# A nanobody at the histidine loop of a DUF2442 protein

A histidine in a loop of the bacterial DUF2442 domain-containing protein lay at the centre of this binding site, with the nanobody's third hypervariable loop, CDR3, gathered around it. Nearby, the target offered a helix, a strand open to backbone pairing and a patch of acidic side chains.

Target sequence: MRKINAVRANDDWTLEIAFDDGAERRHDVKPLLGCEAFAGLKNIEIFRSIHNGGYFVEWDNEADLSADTLYIEGKVIQH

Starting nanobody: EVQLVESGGGVVQPGGSLRLSCAASGFSVGENSVYWYRQAAGIERELIASIKRSGRTFYVDSVKGRFTISRDNSENTMYLQMNSLRAEDTGLYYCAKNLPLPTGEWVTVEESYYWGQGTLVTVSS

Co-folded model of the target and the binder:
């Protein structure tokens, strides 16, 4: 199971995630905003207020995404 | 001011039970997600259980079926009932609550929460 070392929420509804094994991902949350569970993240202030739970990320409206989802579905960041 | 005070830790034999308490002030445990983390020597804190405002709970696989998170809103206190304790459960147990964060910054687990001081659980024969 992947552990999230650090996460950042950008002003364009994307996340940047650094995992404990050195992997990095960029994840676009916009497709999820149409889903009931994530609709509250349309408020950019809620989206930007992200918490790193280690095995998940979580917002103040209790929306969350697992570390495994972010690893599998995120785009690999090229350096 | 947000404060979290853990208690109930101690020394217990393998197979034993303990109940940890987290007395909260500055927020309502019934209106917020609250978490239990533990820290074994030489490793970073890891989530073990959480309860969301809705009452939805989460447990990591290593404690599922043995630990139960709960809360008493009238006492503004969260609990962790720990049964069938094992040596690998030894560690410092913290309760946690989401910290208001500055936006646009990278955040770690430790930067994401208010923390208590921790209560030590030792499982030893």
């Amino acid at each position: 199971m992947r552990k999230i070392n650090a996460v950042r929420a950008n002003d364009d509804w994307t996340l940047e995630i650094a995992f404990d094994d050195g992997a990095e991902r960029r994840h676009d949350v916009k497709p999820l905003l149409g889903c009931e569970a994530f609709a509250g993240l349309k408020n950019i202030e809620i989206f930007r207020s992200i918490h790193n739970g280690g095995y998940f990320v979580e917002w103040d409206n209790e929306a969350d995404l697992s570390a495994d989802t972010l690893y599998i579905e995120g785009k690999v960041i090229q350096h | 001011e947000v404060q979290l005070v853990e208690s109930g830790g101690g020394v217990v034999q393998p197979g034993g039970s303990l109940r940890l308490s987290c007395a909260a002030s500055g927020f309502s445990v019934g209106e917020n997600s609250v978490y239990w983390y533990r820290q074994a020597a030489g490793i970073e804190r890891e989530l073990i259980a959480s309860i969301k405002r809705s009452g939805r709970t989460f447990y990591v696989d290593s404690v599922k079926g043995r630990f139960t998170i709960s809360r008493d809103n009238s006492e503004n206190t969260m609990y962790l009932q720990m049964n069938s304790l094992r040596a690998e459960d030894t560690g410092l147990y913290y309760c946690a609550k989401n910290l208001p964060l500055p936006t646009g910054e990278w955040v770690t687990v430790e930067e994401s929460y208010y923390w208590g001081q921790g209560t030590l659980v030792t499982v030893s024969s």

All structures and effects on binding described here came from computational prediction, and none from experiment. Each mutant was made from the best design so far, the incumbent, and compared with it. Residues are numbered sequentially along each chain, without an antibody numbering scheme.

## CDR3 beside the helix and the histidine

P102N, in CDR3, ranked far better than the starting design. Proline had made no lasting contact, whereas Asn102 hydrogen-bonded to Glu45 and Arg48 of the target helix and lay against Arg48. The binder backbone at 102 and 103 also bonded to that arginine. Both the amide and release from the proline ring may have helped. This mutant became the incumbent.

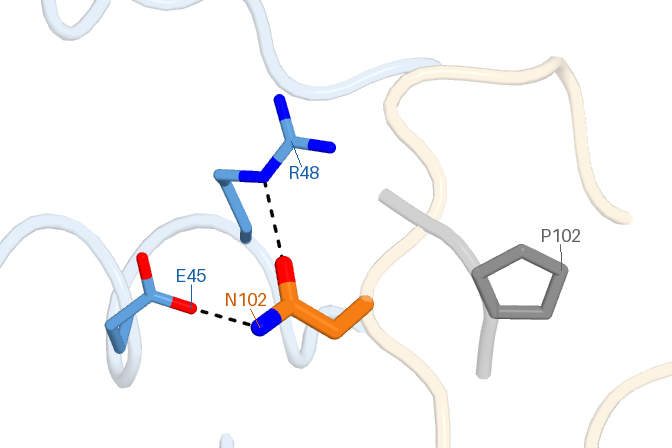
P102N beside target Glu45 and Arg48, with the old side chain in gray, the new one in orange and target residues in blue. Each close-up shows one of several predicted models, with close polar atoms joined by dashes; the text counts only contacts that most of the models share.

N98S, earlier in CDR3, lowered predicted affinity and was not kept. Serine rested on target His51 as asparagine had, so the local contacts did not explain the decline. Elsewhere, the binder's framework residues Glu46 and Val60 lost interactions with target Tyr55.

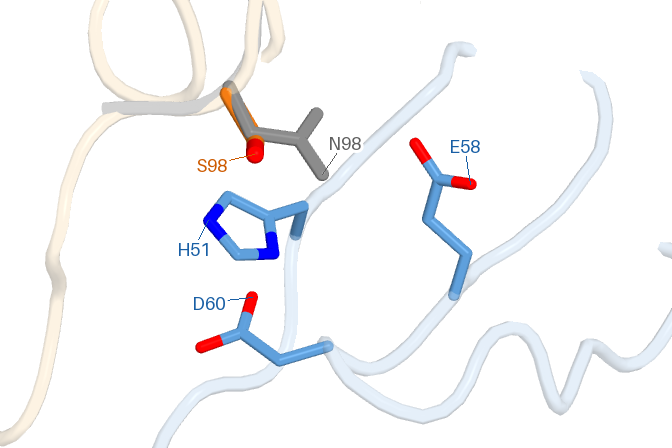
N98S with target His51, Glu58 and Asp60.

E105R reversed a CDR3 charge and gave a poorer predicted binder. Either side chain only grazed target Val7 and Arg8. A positive charge near Arg8 may have been unfavorable, although no direct contact established this. The binder kept Glu105.

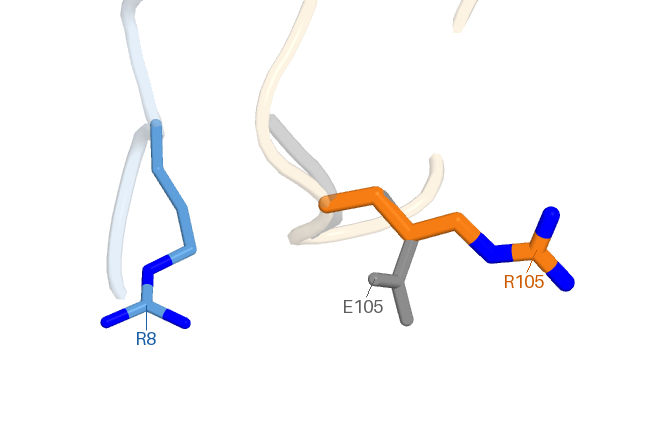
E105R next to target Arg8.

## The histidine loop and its flanks

S112Q, late in CDR3, ranked far worse. Glutamine preserved serine's packing on target His51 and Asn52 and its hydrogen bond to the Asn52 backbone. Contacts shifted farther away, however, with binder Ser33 losing its bond to target Glu62 and binder Glu46 parting from target Tyr55. Accommodating the longer side chain may have displaced the nanobody.

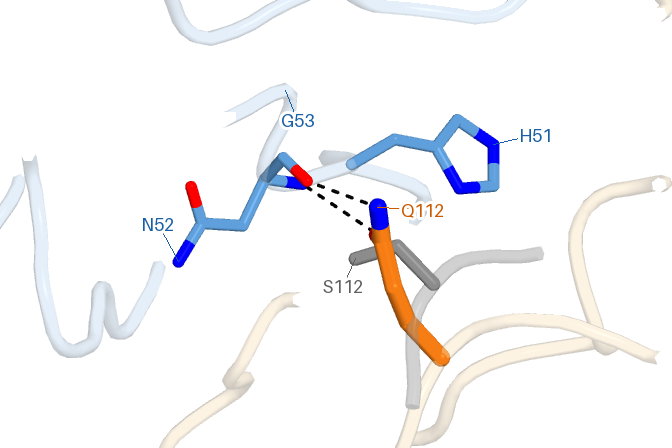
S112Q with target His51, Asn52 and Gly53.

With S112G, predicted affinity was much lower. Glycine gave up the hydrogen bond to target Asn52 and scarcely reached His51. Taken with the glutamine result, this suggested a position suited to a small side chain that could still hydrogen-bond, and Ser112 stayed.

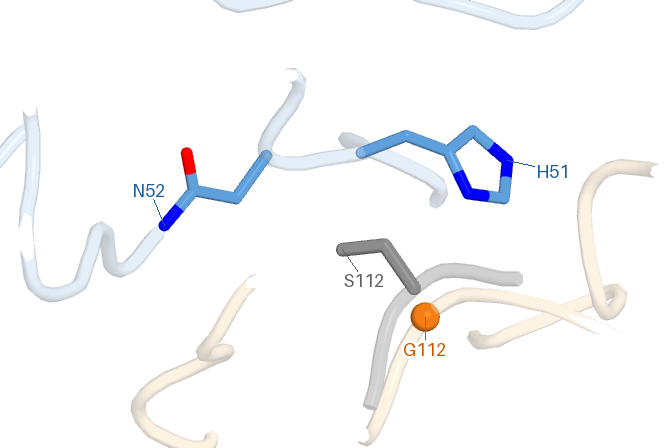
S112G beside target His51 and Asn52.

The CDR3 pair L101Q and V107W made a far poorer predicted binder. Gln101 retained leucine's contact with target His51 and added Ser49. Trp107 preserved the backbone bonds to target Val7 and Asn52 but lost valine's packing against Val7. The indole may have fitted that strand badly, though the cost could not be assigned to either edit alone.

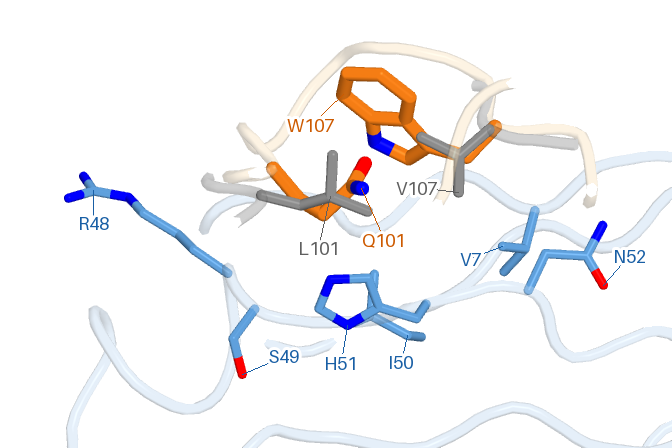
V107W and L101Q with target Val7 and the stretch from Arg48 to Asn52.

L101M on its own ranked worse. Methionine touched target Ser49 as well as His51, but the neighboring binder residues Asn102 and Thr103 lost their hydrogen bonds to target Arg48. The longer, flexible chain seemed to gain its extra contact at the expense of the loop's fit to the helix. Leu101 remained.

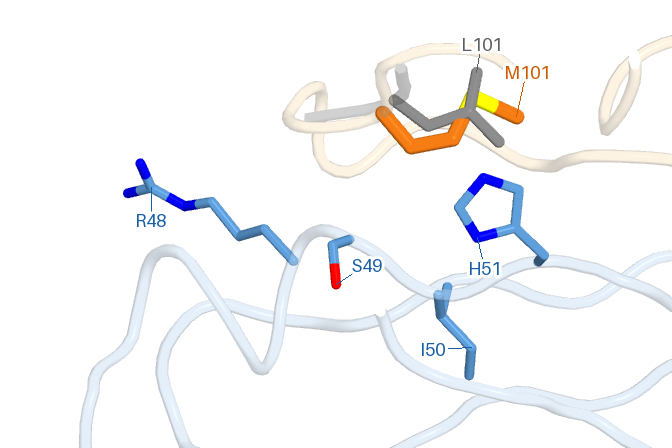
L101M alongside target Arg48, Ser49, Ile50 and His51.

## The acidic surfaces and the open strand

Y35I in CDR1, combined with N102D in CDR3, lowered predicted affinity sharply. Tyrosine had lain on target Phe56 and hydrogen-bonded to Glu58, while isoleucine hardly reached Glu58. Asp102 lost the amide's bonds to the helix and put a negative charge close to target Glu45. Lost packing and charge repulsion were both plausible causes, and neither edit was kept.

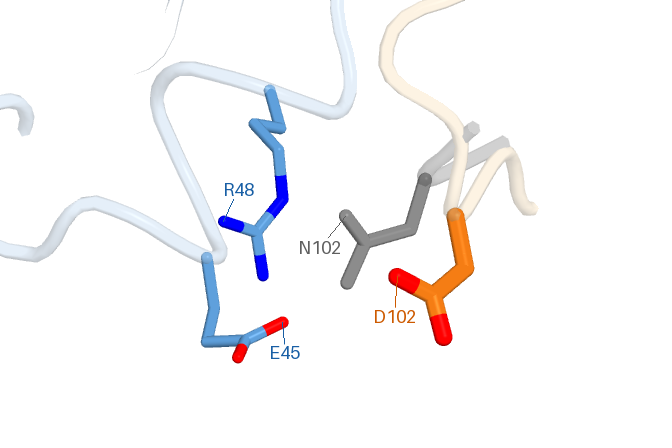
N102D near target Glu45 and Arg48.

N98R and W106F, both in CDR3, together ranked better and gave the new incumbent. Where asparagine had simply rested on target His51, Arg98 also formed salt bridges with Glu58 and Asp60 and bonded to the Asp60 backbone. A long cationic side chain appeared well matched to this acidic patch. Phe106 kept tryptophan's contacts with target Ala6, Val7, Arg8 and Glu16, but not Ile17. This mutant alone could not separate the edits.

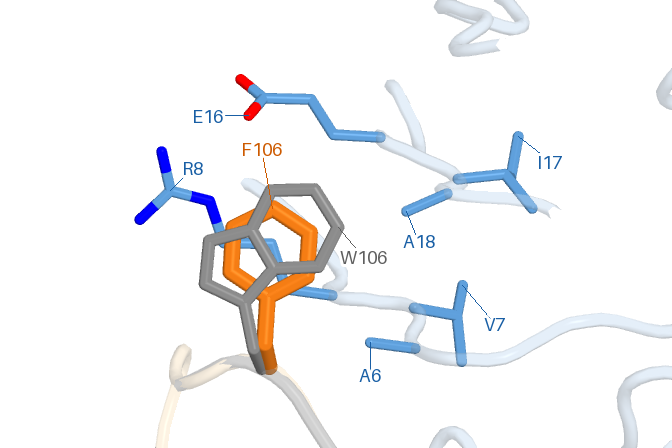
W106F against target Ala6, Val7, Arg8, Glu16, Ile17 and Ala18.

The reversal F106W left predicted affinity about the same. Tryptophan regained target Ile17 without evident benefit, so either ring seemed to cover these strands adequately. Because Arg98 was present in both designs, the comparison pointed to N98R as the source of the preceding gain. The incumbent retained Phe106.

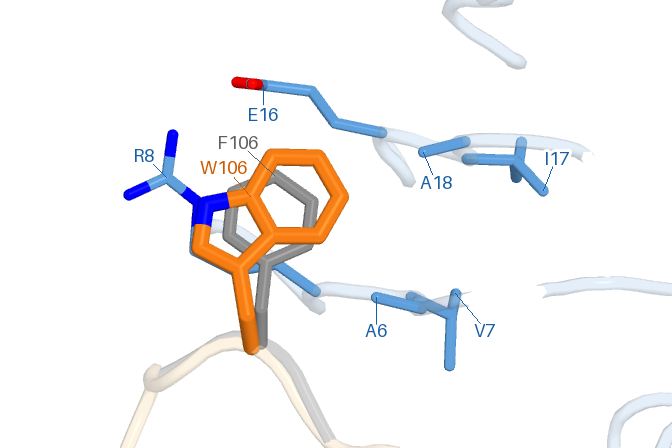
F106W with target Ala6 to Arg8 and Glu16 to Ala18.

R53Y in CDR2 with L101S in CDR3 produced a poorer predicted binder. Tyr53 kept the packing and backbone bond to target Glu62 but lacked arginine's salt bridge to it and the bond to the Asp60 backbone. Ser101 still touched target His51 and added a hydrogen bond to the Ile50 backbone. Removing a complementary charge may have mattered, as may shrinking the leucine; both edits were dropped.

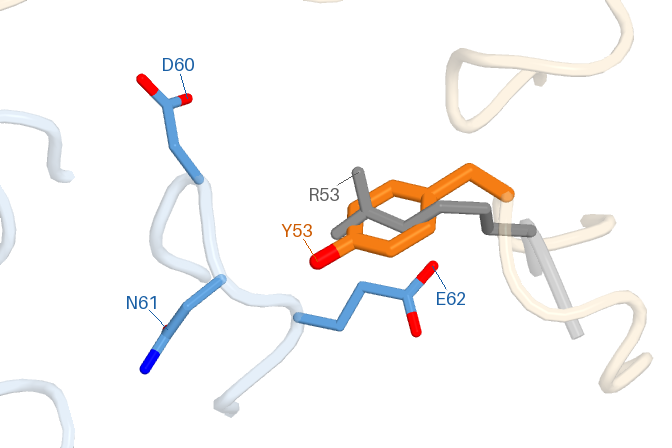
R53Y beside target Asp60, Asn61 and Glu62.

The CDR1 edit Y35Q ranked worse. Glutamine hydrogen-bonded to target Glu58 as tyrosine had, but no longer packed against it, and nothing else changed. The aromatic ring therefore seemed to contribute something that a polar group alone could not supply, and Tyr35 stayed.

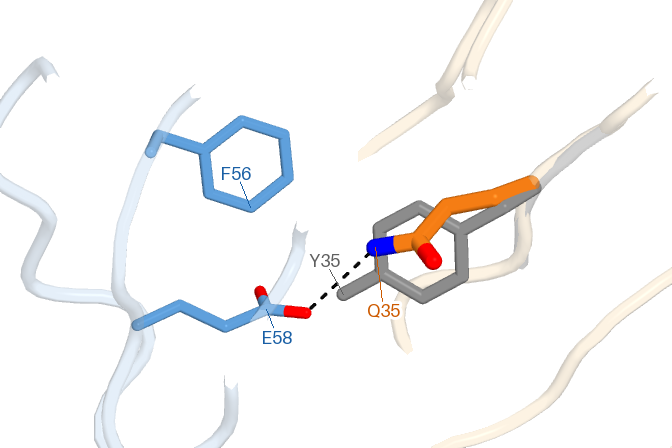
Y35Q with target Phe56 and Glu58.

When L101G and F106Y were combined in CDR3, predicted affinity was far lower. Glycine left only a glancing contact with target His51, and binder Asn102 lost its hold on target Glu45 and Arg48. Tyr106 preserved the ring's contacts and added a hydrogen bond to target Glu16. A loop loosened by glycine was a reasonable explanation, though that edit was not tested alone.

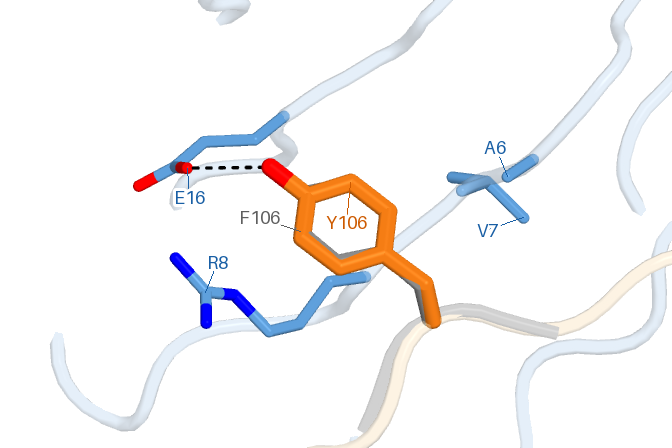
F106Y against target Ala6, Val7, Arg8 and Glu16.

Y113M, at the end of CDR3, ranked far worse. Tyrosine had bridged the target's loop and acidic patch, lying on Gly53 while hydrogen-bonding to Glu58. Methionine could not be placed reliably, so its contacts were uncertain. It lacks both the flat ring and the hydroxyl, which may explain the result.

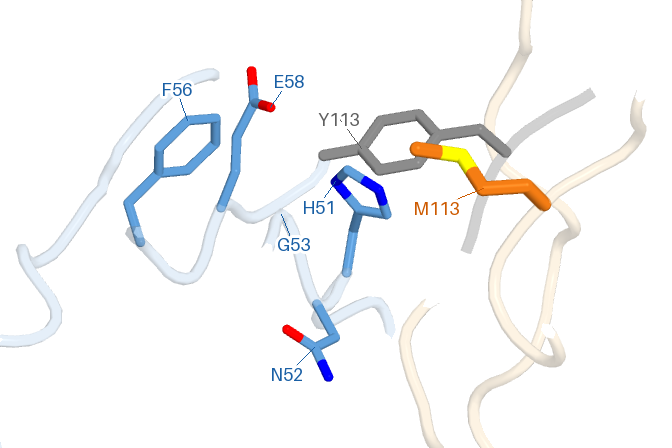
Y113M among target His51, Asn52, Gly53, Phe56 and Glu58.

## The helix and the rim of the site

N102I with G104S, both in CDR3, ranked about level with the incumbent and was not adopted. Ile102 still leaned on target Arg48 but lost the hydrogen bond to Glu45. Ser104 bonded to Arg48, which glycine had only brushed, and binder Thr103 gained a backbone bond to the same residue. A loss at one position may have offset a gain at the other.

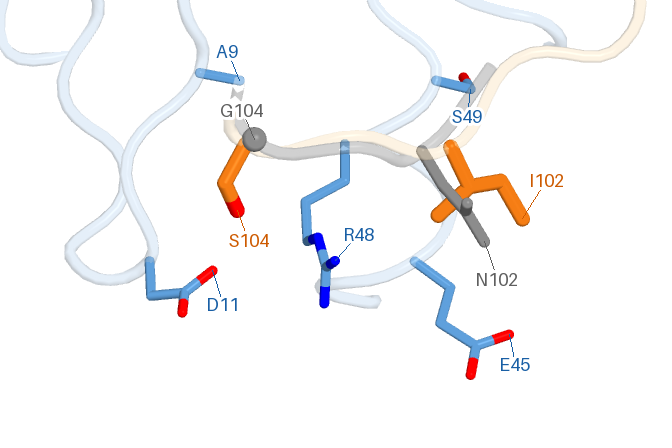
N102I and G104S with target Ala9, Asp11, Glu45, Arg48 and Ser49.

N102L gave a poorer predicted binder. Leucine could not reproduce asparagine's hydrogen bond to target Glu45 and made little contact with Arg48. Since the side chains are similar in size, this charged face of the helix appeared to prefer the polar amide, which was retained.

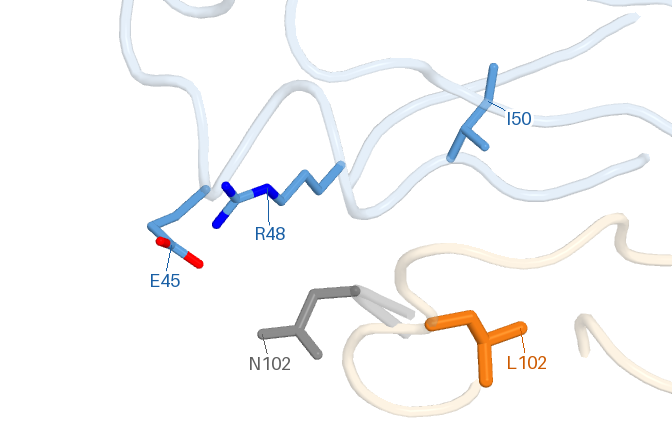
N102L near target Glu45, Arg48 and Ile50.

After E105G, predicted affinity was essentially unchanged, and the incumbent stood. Glycine, like glutamate, made only marginal contact with target Val7 and Arg8. The acid thus seemed dispensable, suggesting that the earlier E105R penalty came from adding arginine more than from removing glutamate.

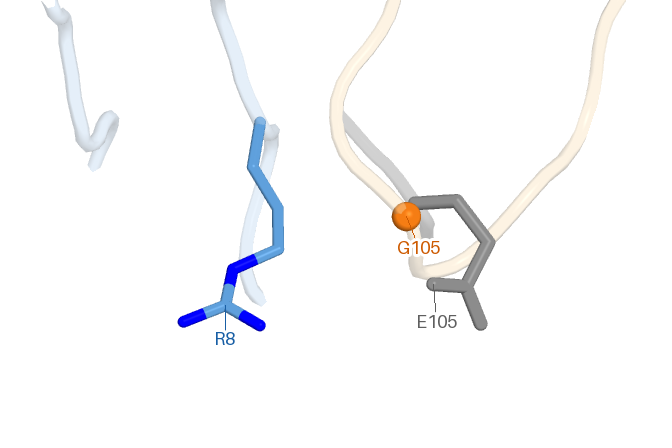
E105G next to target Arg8.

V109Y, in CDR3, made a much poorer predicted binder. Tyrosine kept valine's contact with target Asn52 and extended to Lys3. Meanwhile, binder Glu46 lost its bond to target Tyr55, and binder Asn102 no longer rested on target Arg48. The bulky ring may have disturbed the wider fit, and Val109 stayed.

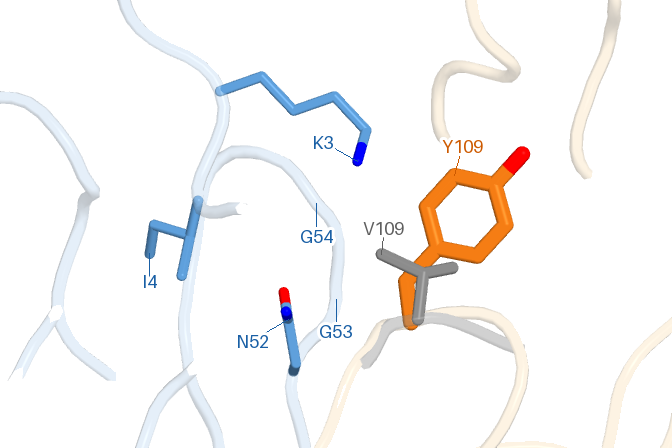
V109Y with target Lys3, Ile4, Asn52, Gly53 and Gly54.

G104T, in the middle of CDR3, ranked better and was carried forward. Glycine had only skimmed target Arg8, Ala9 and Arg48, whereas threonine settled against Arg48. Binder Thr103 also gained a backbone-to-backbone hydrogen bond with that arginine, as it had in the mutant containing Ser104. A small side chain here probably helped seat the loop on the helix.

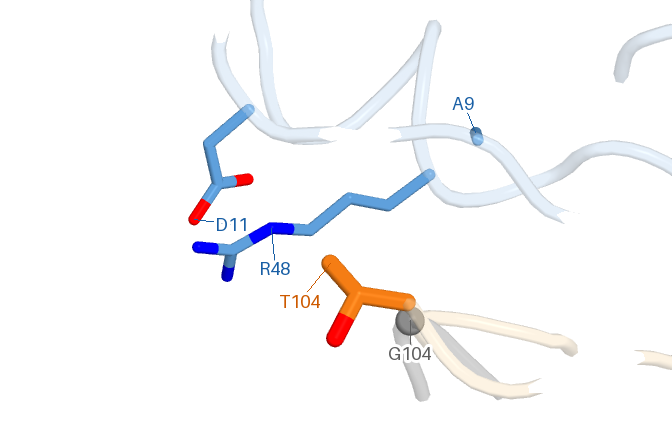
G104T beside target Ala9, Asp11 and Arg48.

## The whole interface

The best design of the series carried N98R, P102N, G104T and W106F. It ranked far better than the start, and its interface was predicted with confidence.

Final sequence: EVQLVESGGGVVQPGGSLRLSCAASGFSVGENSVYWYRQAAGIERELIASIKRSGRTFYVDSVKGRFTISRDNSENTMYLQMNSLRAEDTGLYYCAKRLPLNTTEFVTVEESYYWGQGTLVTVSS

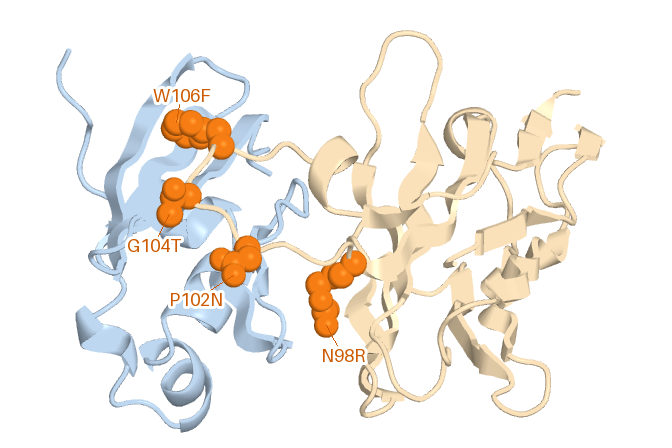
The final complex, with the target in pale blue, the binder in pale orange and side chains that differ from the start as orange spheres.

The predictions favored a binder whose CDR3 fitted closely around target His51 and Asn52, using leucine at 101, a compact valine at 109 and a small hydrogen-bonding serine at 112. Against the target helix, they favored a neutral amide at binder position 102 and threonine at 104.

The acidic patch was best served by arginine at binder position 98, with tyrosines at 35 and 113 offering both a ring and a hydrogen bond to target Glu58. Binder Lys52 and Arg53 supplied further complementary charge, although neither was tested alone. Along the open strand, binder Val107 paired its backbone with target Val7, and phenylalanine and tryptophan served about equally at 106.

The predictions argued against added bulk at binder positions 109 and 112, glycine at 112, arginine at 105, serine at 98, proline or leucine at 102, and the tested replacements of Leu101, Tyr35 and Tyr113. An acid facing target Glu45 was also suspect, on the evidence of a paired edit. An extra local contact did not ensure higher predicted affinity, particularly when established contacts were lost elsewhere.